# Designing a minibinder against acyl-coenzyme A thioesterase THEM4

The site on this target, acyl-coenzyme A thioesterase THEM4 from Gammaproteobacteria, posed a mixed chemical problem. Its strands and neighboring loops placed aromatic and aliphatic side chains beside arginine and glutamines, so a binder had to cover nonpolar surface without stranding polar groups. All structures and outcomes below came from calculation, not experiment.

Target sequence: MKTPDSDTETGDYFQKYMPGDICFGCGHGNTAGLQICSFWQEDECVCNWQPEAKHQGWPNLICGGIIATLIDCHCMASAMATAVRNENRALGTLPEYRFATGTLNIKYLKPTPCTGLLTLKAKVITIKQQRIYTLRCDLYAEQLKTAEAEVVAFLVYQGAHSDKTQAAFSNQ

Starting binder, 72 residues: DEAEILDKINMVANAVMFYVSSEEERGDPDPATDDELIAMVREEAKRYGLSPEDTERAIAEFLRYLAEFRAN

Modelled complex:
Amino acid sequence: MKTPDSDTETGDYFQKYMPGDICFGCGHGNTAGLQICSFWQEDECVCNWQPEAKHQGWPNLICGGIIATLIDCHCMASAMATAVRNENRALGTLPEYRFATGTLNIKYLKPTPCTGLLTLKAKVITIKQQRIYTLRCDLYAEQLKTAEAEVVAFLVYQGAHSDKTQAAFSNQ
Amino acid sequence: DEAEILDKINMVANAVMFYVSSEEERGDPDPATDDELIAMVREEAKRYGLSPEDTERAIAEFLRYLAEFRAN
Repeated sequence: MKTPDSDTETGDYFQKYMPGDICFGCGHGNTAGLQICSFWQEDECVCNWQPEAKHQGWPNLICGGIIATLIDCHCMASAMATAVRNENRALGTLPEYRFATGTLNIKYLKPTPCTGLLTLKAKVITIKQQRIYTLRCDLYAEQLKTAEAEVVAFLVYQGAHSDKTQAAFSNQ
Repeated sequence: DEAEILDKINMVANAVMFYVSSEEERGDPDPATDDELIAMVREEAKRYGLSPEDTERAIAEFLRYLAEFRAN
């Protein structure tokens, strides 16, 4: 049986500390979803993800909507992780921060093959008024950059949460 | 229970702060007035089934968030 700590060989991925587990992109309780795992690599946030045939749009190419989902969910997790790190706190400590997508601007630079590992690299560029996070995100098919994005995330939860808050937040 | 109520209050206030953040990010030339925002908080509180007393708590929390947002 696979354990959460062995999935990505780091054991401390951002989504482990994000209790809403039904999201198509990042929910780890959603067995039909993408179940991405995001990590710190120095000062940037990284997600490695292996596509499957069901994620195709045109033959042998990844659907643009799947790419958008990867970027969107990776950036929301990256905003959360950055907010926590800026306060010199470990992931999973209180207060809990949750983010929702404000803007998702994606440039599809080249077709993304459905054959190799995808890597997303994101970084928070600016934080305005403590709630508006602007991120850059690049998507690589192995070594080839095939998409880039500017993403705006809005802070939508900041509380001393309980386990009961998971279901309610999922409606955003 | 009280923890569940506090969580709903947090979600109600932040749902309206999402709207405020969106107005700011897009540079809306005619942003909602404080009275309009408070009305939005009341509508969100109704959707979550908050009592009148807990609705007033959500408004207070929202106004605290709004003040912090405007100060920065």

Each variant was built on the incumbent, the best design up to that point, and compared with it. Mutations always refer to the binder.

## F18Y and S21M

In the binder's first helix, Phe18 lay against target Ala100, Phe154 and Val156, and Ser21 against Ile132 and Phe154. Mutating both enhanced predicted binding, and the variant became the incumbent.

Tyr18 kept its packing and added a hydrogen bond to the target's Thr101 backbone, while Met21 also reached Arg131. The pose shifted: binder Ser22 and Glu24 lost packing, but Asn14 gained a hydrogen bond to target Gln158 and Glu25 a salt bridge to Lys128. Both the new hydroxyl and the longer nonpolar chain plausibly helped.

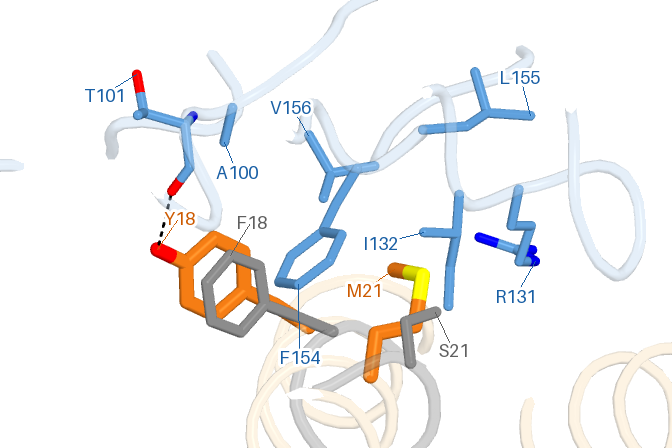
F18Y and S21M near target Thr101, Ile132 and Phe154, with old side chains gray, new ones orange and target residues blue. In every panel, a dashed line is a polar contact in that particular model; the text counts only contacts that most of the models share.

## D7G and M17I

Also in the first helix, Asp7 hydrogen-bonded to and rested on target Tyr157, and Met17 leaned on Arg131. Per the model, binding fell sharply after these mutations.

Ile17 still met Arg131, but Gly7 only grazed Ser162 and Thr165, and the bonds from binder Asn14 to Gln158 and Glu25 to Lys128 disappeared. Losing the hold on Tyr157 may have loosened the helix.

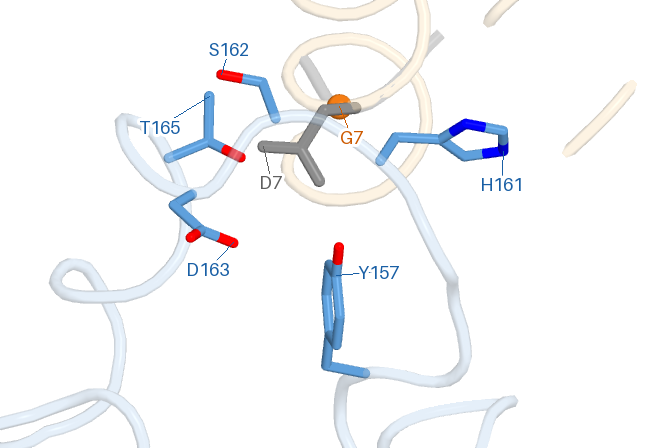
D7G near target Tyr157, Ser162 and Thr165.

## N14W and E24L

Binder Asn14 hydrogen-bonded to target Arg131 and Gln158 and touched Val156, while Glu24 paired with Lys128. With both replaced, the binder was predicted to bind far worse.

Trp14 lay against Arg131, Val156 and Tyr157 without those hydrogen bonds, and Leu24 made little contact. The pose moved, breaking the Asp7 bond to Tyr157 and the Met17 contact with Arg131. The indole was probably too bulky for this polar spot.

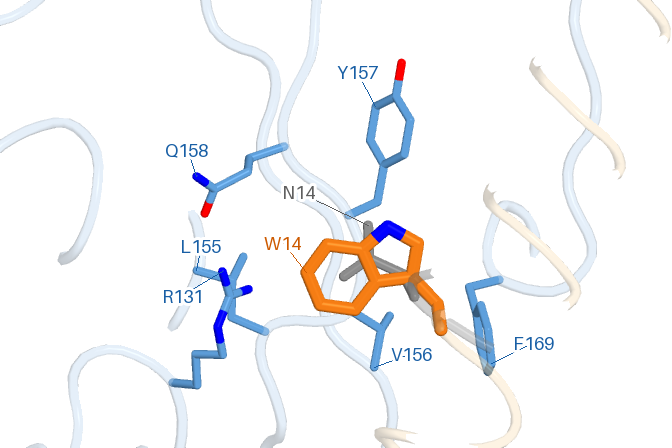
N14W among target Arg131, Val156, Tyr157 and Gln158.

## N10D and R47K

Binder Asn10 touched target Tyr157 and hydrogen-bonded to the Gln158 backbone; Arg47, in the second helix, had no stable partner. Following these mutations, the target was expected to be bound about as well as by the incumbent, which stayed.

Lys47 remained unengaged and Asp10 only brushed the target, suggesting that the Asn10 contacts were dispensable here.

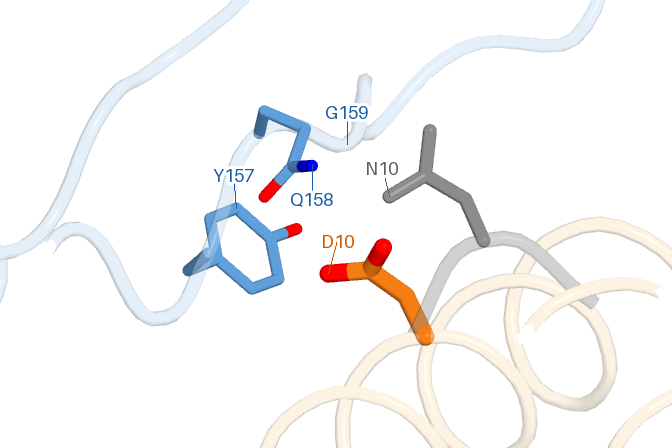
N10D beside target Tyr157, Gln158 and Gly159.

## M21E and E25Y

Binder Met21 covered target Arg131, Ile132 and Phe154, while Glu25 paired with Lys128 and lay on Ile132, Val152 and Phe154. Our calculations indicated that these mutations strongly disfavored complex formation.

The variant could not be placed reliably. A carboxylate at position 21 would be costly to bury against Ile132 and Phe154, although Tyr25 also removed a charge partner for Lys128.

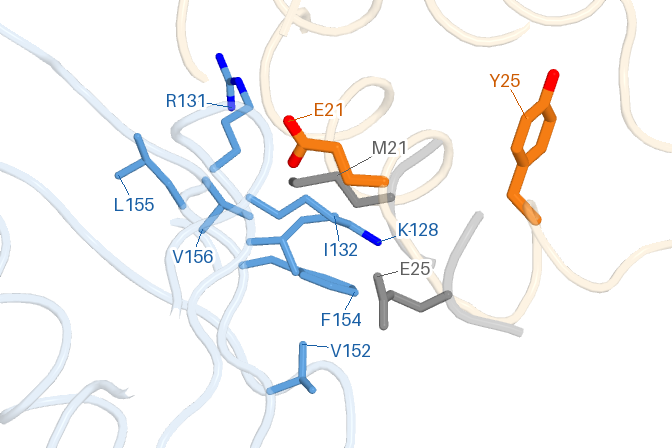
M21E and E25Y laid onto the earlier pose, near target Lys128, Ile132 and Phe154.

## D7L and M21E

This variant replaced Asp7, the partner of target Tyr157, and again Met21, on Ile132 and Phe154. Predicted binding was greatly diminished.

Again no trustworthy pose emerged. The shared Glu21 pointed to buried charge as a cause, but leucine could not supply the Asp7 hydrogen bond either.

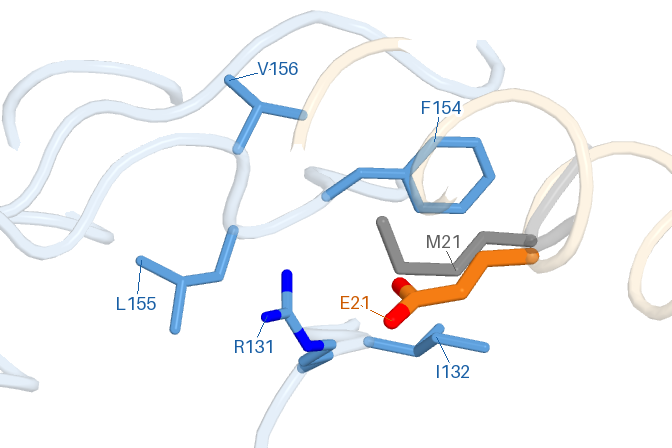
M21E laid onto the earlier pose, near target Arg131, Ile132 and Phe154.

## E4F, I9L and E61D

Binder Glu4 and Ile9, in the first helix, and Glu61, in the third, made no lasting target contact. Modelled binding moved upward, and all three mutations were carried forward.

The new residues did not engage the target either, so the contacts did not explain the gain.

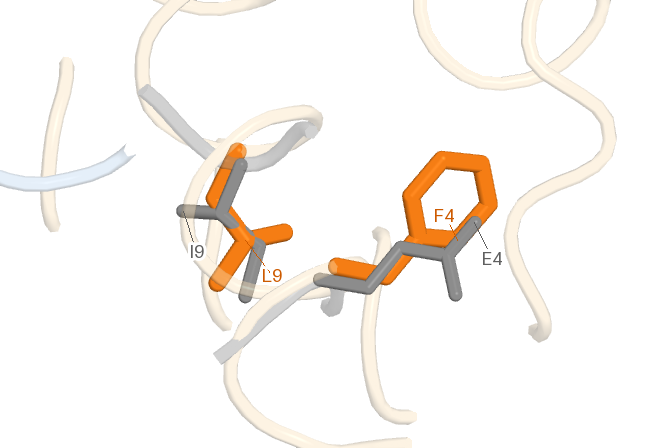
E4F and I9L, with no target residue close enough to draw.

## N10M, N14M and S22L

Binder Asn10 and Asn14 hydrogen-bonded to target Gln158, Asn14 also to Arg131, and Ser22 skimmed Phe154. With all three mutated, the binder was expected to bind much worse.

No dependable pose was found. Since position 10 had tolerated losing its bond, the missing Asn14 amide or crowding by Leu22 seemed likelier causes.

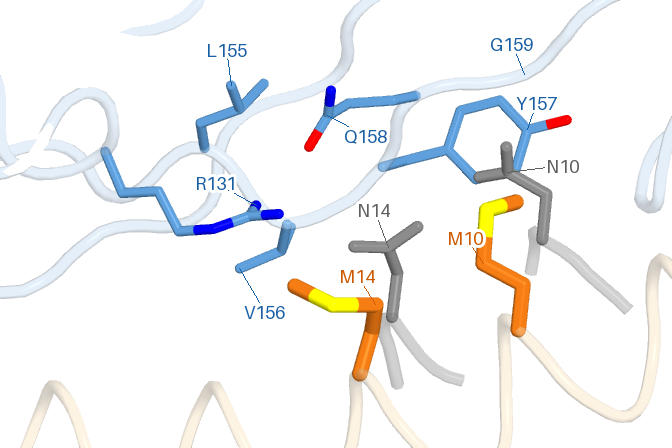
N14M and N10M near target Arg131, Tyr157 and Gln158.

## E25Y and F69S

Binder Glu25 bridged to target Lys128 beside the nonpolar patch. Phe69, in the third helix, covered Gln129, Arg131 and Ile132, its backbone hydrogen-bonding to Gln129. After these mutations, predicted binding was far weaker than the incumbent's.

In a shifted pose, Tyr25 found no steady partner, Ser69 scarcely reached Gln129, and binder Asn72 lost that residue. The variant apparently gave up two neighboring supports at once.

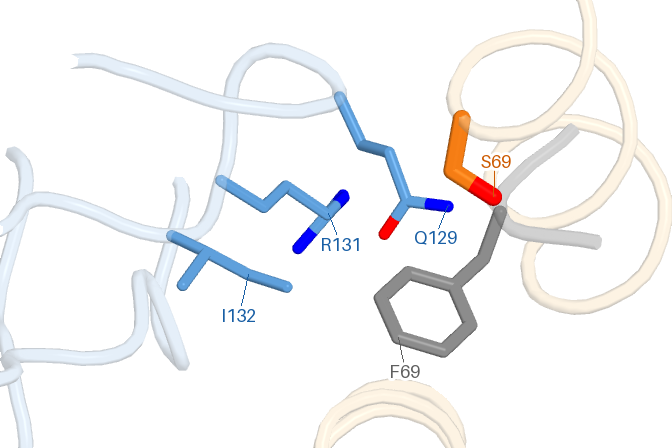
F69S near target Gln129, Arg131 and Ile132.

## M17E and S22V

Binder Met17 rested on target Arg131, and Ser22 just reached Phe154. The calculations indicated that this pair strongly disfavored the complex.

The pose became uncertain. Glutamate might have paired with arginine, but perhaps nonpolar contact with the arginine's stem mattered more; valine, a poor helix former, could also have contributed.

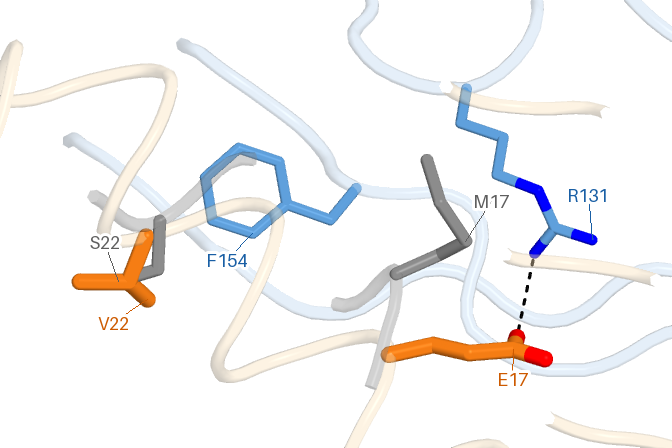
M17E and S22V near target Arg131 and Phe154.

## D7G, N10F and E44Q

Binder Asp7 and Asn10 held target Tyr157 and the Gln158 backbone, while Glu44, in the second helix, had no regular contact. The triple mutant's predicted binding was much reduced.

Phe10 lay on Tyr157, but Gly7 only grazed Phe169 and Gln44 stayed unengaged. The pose shifted and binder Asn14 lost Gln158, as in the earlier Gly7 variant. Aromatic contact apparently did not make up for the lost hydrogen bonds.

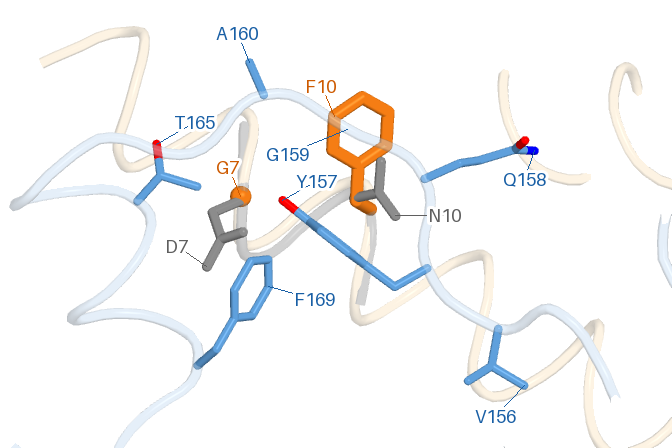
N10F and D7G near target Tyr157, Gln158 and Phe169.

## M11K and Y65M

Met11, in the binder's first helix, touched target Tyr157, and Tyr65, in the third, touched Gln158. Per the model, binding rose, making this variant the incumbent.

Lys11 kept Tyr157 and reached Ala168, hydrogen-bonding to its backbone. Met65 made only glancing contact, and binder Asn10 traded Tyr157 packing for another bond to Gln158. Lysine probably suited the position by combining a nonpolar stem with a donor tip.

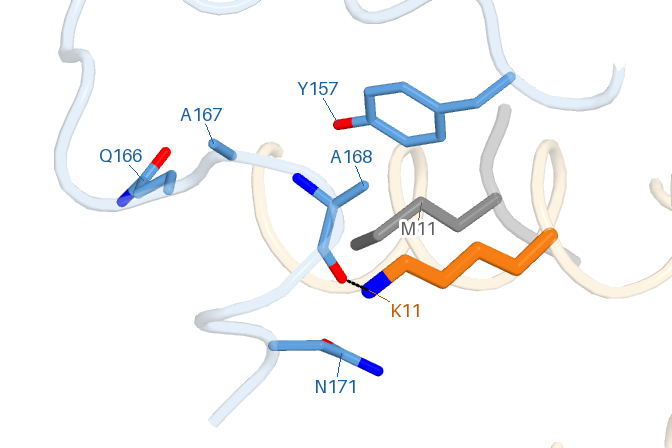
M11K near target Tyr157 and Ala168.

## K11M and Y18F

Binder Lys11 and Tyr18 hydrogen-bonded to the target backbone at Ala168 and Thr101. With both reverted, the binder was predicted to bind worse.

Met11 retained Tyr157 but lost Ala168, and Phe18 kept its nonpolar neighbors. Both backbone bonds vanished, which suggested that they mattered without showing which mattered more.

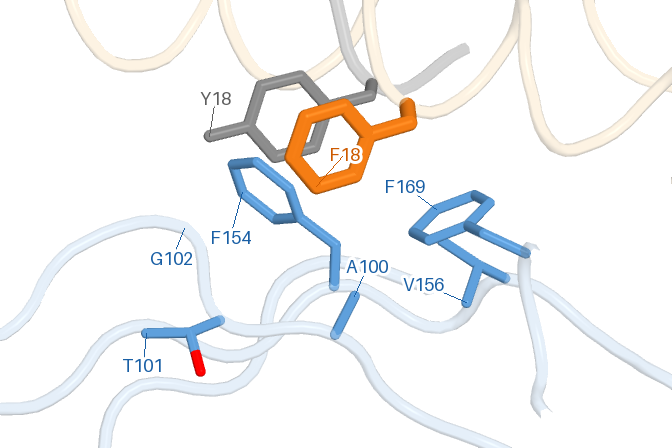
Y18F near target Ala100, Thr101, Phe154 and Val156.

## D7T and M17Y

Binder Asp7 was bonded to target Tyr157, and Met17 lay along Arg131. Following these mutations, the target was expected to be bound far less well than by the incumbent.

Thr7 hardly reached Tyr157. Tyr17 touched Arg131, but binder Phe69 no longer did, and Asn10 and Asn14 each lost a bond to Gln158. Lys11 paired with target Asp163 but approached the like-charged Arg98. Threonine may have been too short, or tyrosine too bulky.

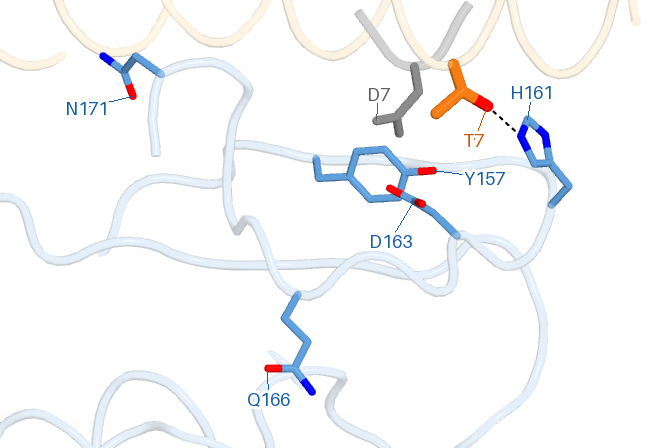
D7T near target Tyr157, His161 and Asp163.

## A3P and M17Y

Ala3, near the binder's N-terminus, had no steady target contact, and Met17 touched Arg131. Our calculations indicated that these mutations heavily disfavored association.

No reliable pose resulted. The repeat cast suspicion on Tyr17, although proline could have disturbed the start of the helix.

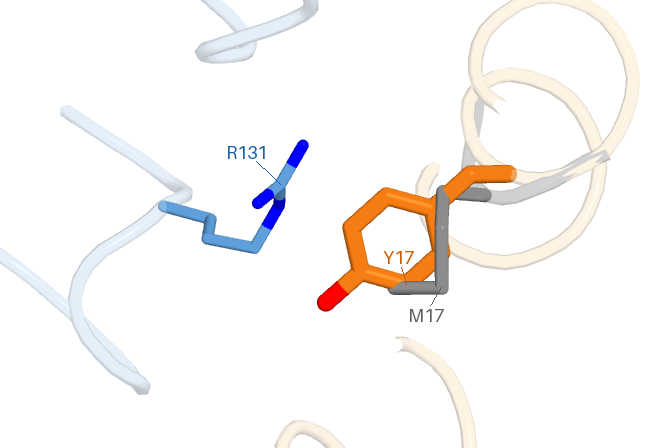
M17Y beside target Arg131.

## K8H, Y48F and F69M

Binder Lys8, in the first helix, and Tyr48, in the second, brushed target Asn171, while Phe69 covered Gln129, Arg131 and Ile132. Predicted binding was diminished in this mutant.

His8 and Phe48 settled against Asn171, and binder Lys11, Ala15 and Tyr18 gained contacts with target Phe169 or Ser170. Met69, however, held only Gln129. The added loop contacts seemingly did not offset losing the ring over Arg131 and Ile132.

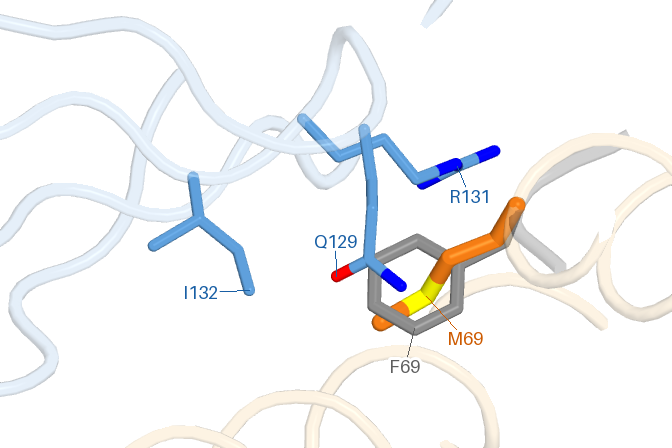
F69M near target Gln129, Arg131 and Ile132.

## D7E, Y18F and E44Q

Binder Asp7 bonded to target Tyr157 and Tyr18 to the Thr101 backbone, while Glu44 was unengaged. Modelled binding moved downward relative to the incumbent.

Glu7 preserved the hydrogen bond and also touched His161, though binder Lys11 lost Tyr157. Gln44 found no partner. Phe18 again lacked the Thr101 bond, which supported a role for the hydroxyl without isolating it.

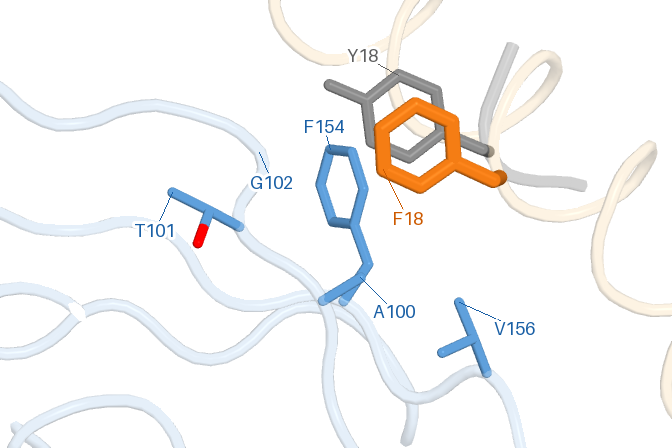
Y18F near target Thr101, Phe154 and Val156.

## A3T and N72T

Binder Ala3 made no steady contact, and the terminal Asn72 rested on target Gln129. With both changed to threonine, the binder was predicted to bind about equally well, and the incumbent stayed.

Thr3 remained unengaged and Thr72 only skimmed Gln129 and Gln130, suggesting that these end positions contributed little.

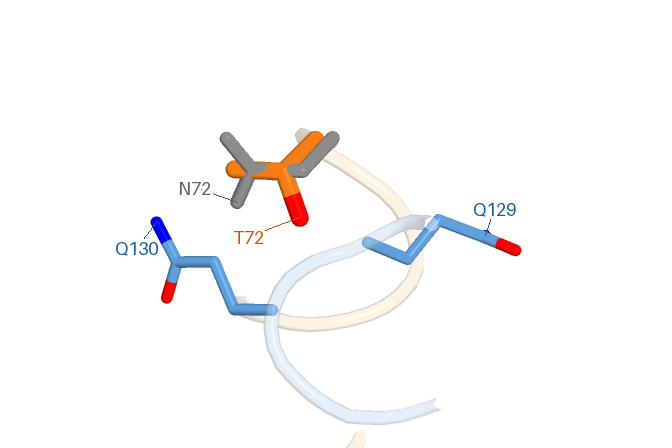
N72T near target Gln129 and Gln130.

## The final design

The best design carried E4F, I9L, M11K, F18Y, S21M, E61D and Y65M. It was predicted to bind far better than the start, with a confidently modelled interface.

Final sequence: DEAFILDKLNKVANAVMYYVMSEEERGDPDPATDDELIAMVREEAKRYGLSPEDTERAIADFLRMLAEFRAN

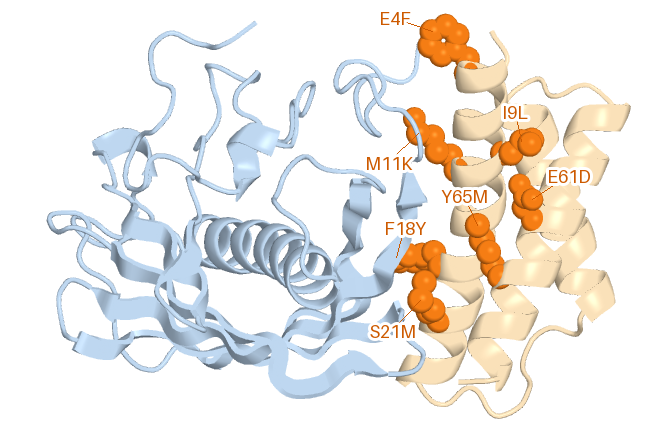
The final complex, with the target pale blue, the binder pale orange and side chains that differ from the start as orange spheres.

## What this target wants

The predictions favored a first helix with a nonpolar core and well-placed hydrogen bonds, though mutations came in groups and each position's role remained an inference. At the core, binder Tyr18 covered target Ala100, Phe154 and Val156 while bonding to the Thr101 backbone. Met21 covered Ile132 and Phe154, and flexible Met17 lay along Arg131. Glu25 bordered them on Val152 and Phe154, without its earlier salt bridge, and the third helix supplied an aromatic ring, Phe69, over Gln129, Arg131 and Ile132.

The polar end favored a carboxylate at binder position 7 for target Tyr157, lysine at 11 for the Ala168 backbone, and a compact amide at 14 for Arg131 and Gln158. Positions 3, 47 and 72 tolerated modest changes, as did position 10 with aspartate.

The predictions argued against charge at 21, large nonpolar residues at 14, tyrosine at 25, and giving up the carboxylate at 7, the methionine at 17, the hydroxyl at 18 or the ring at 69.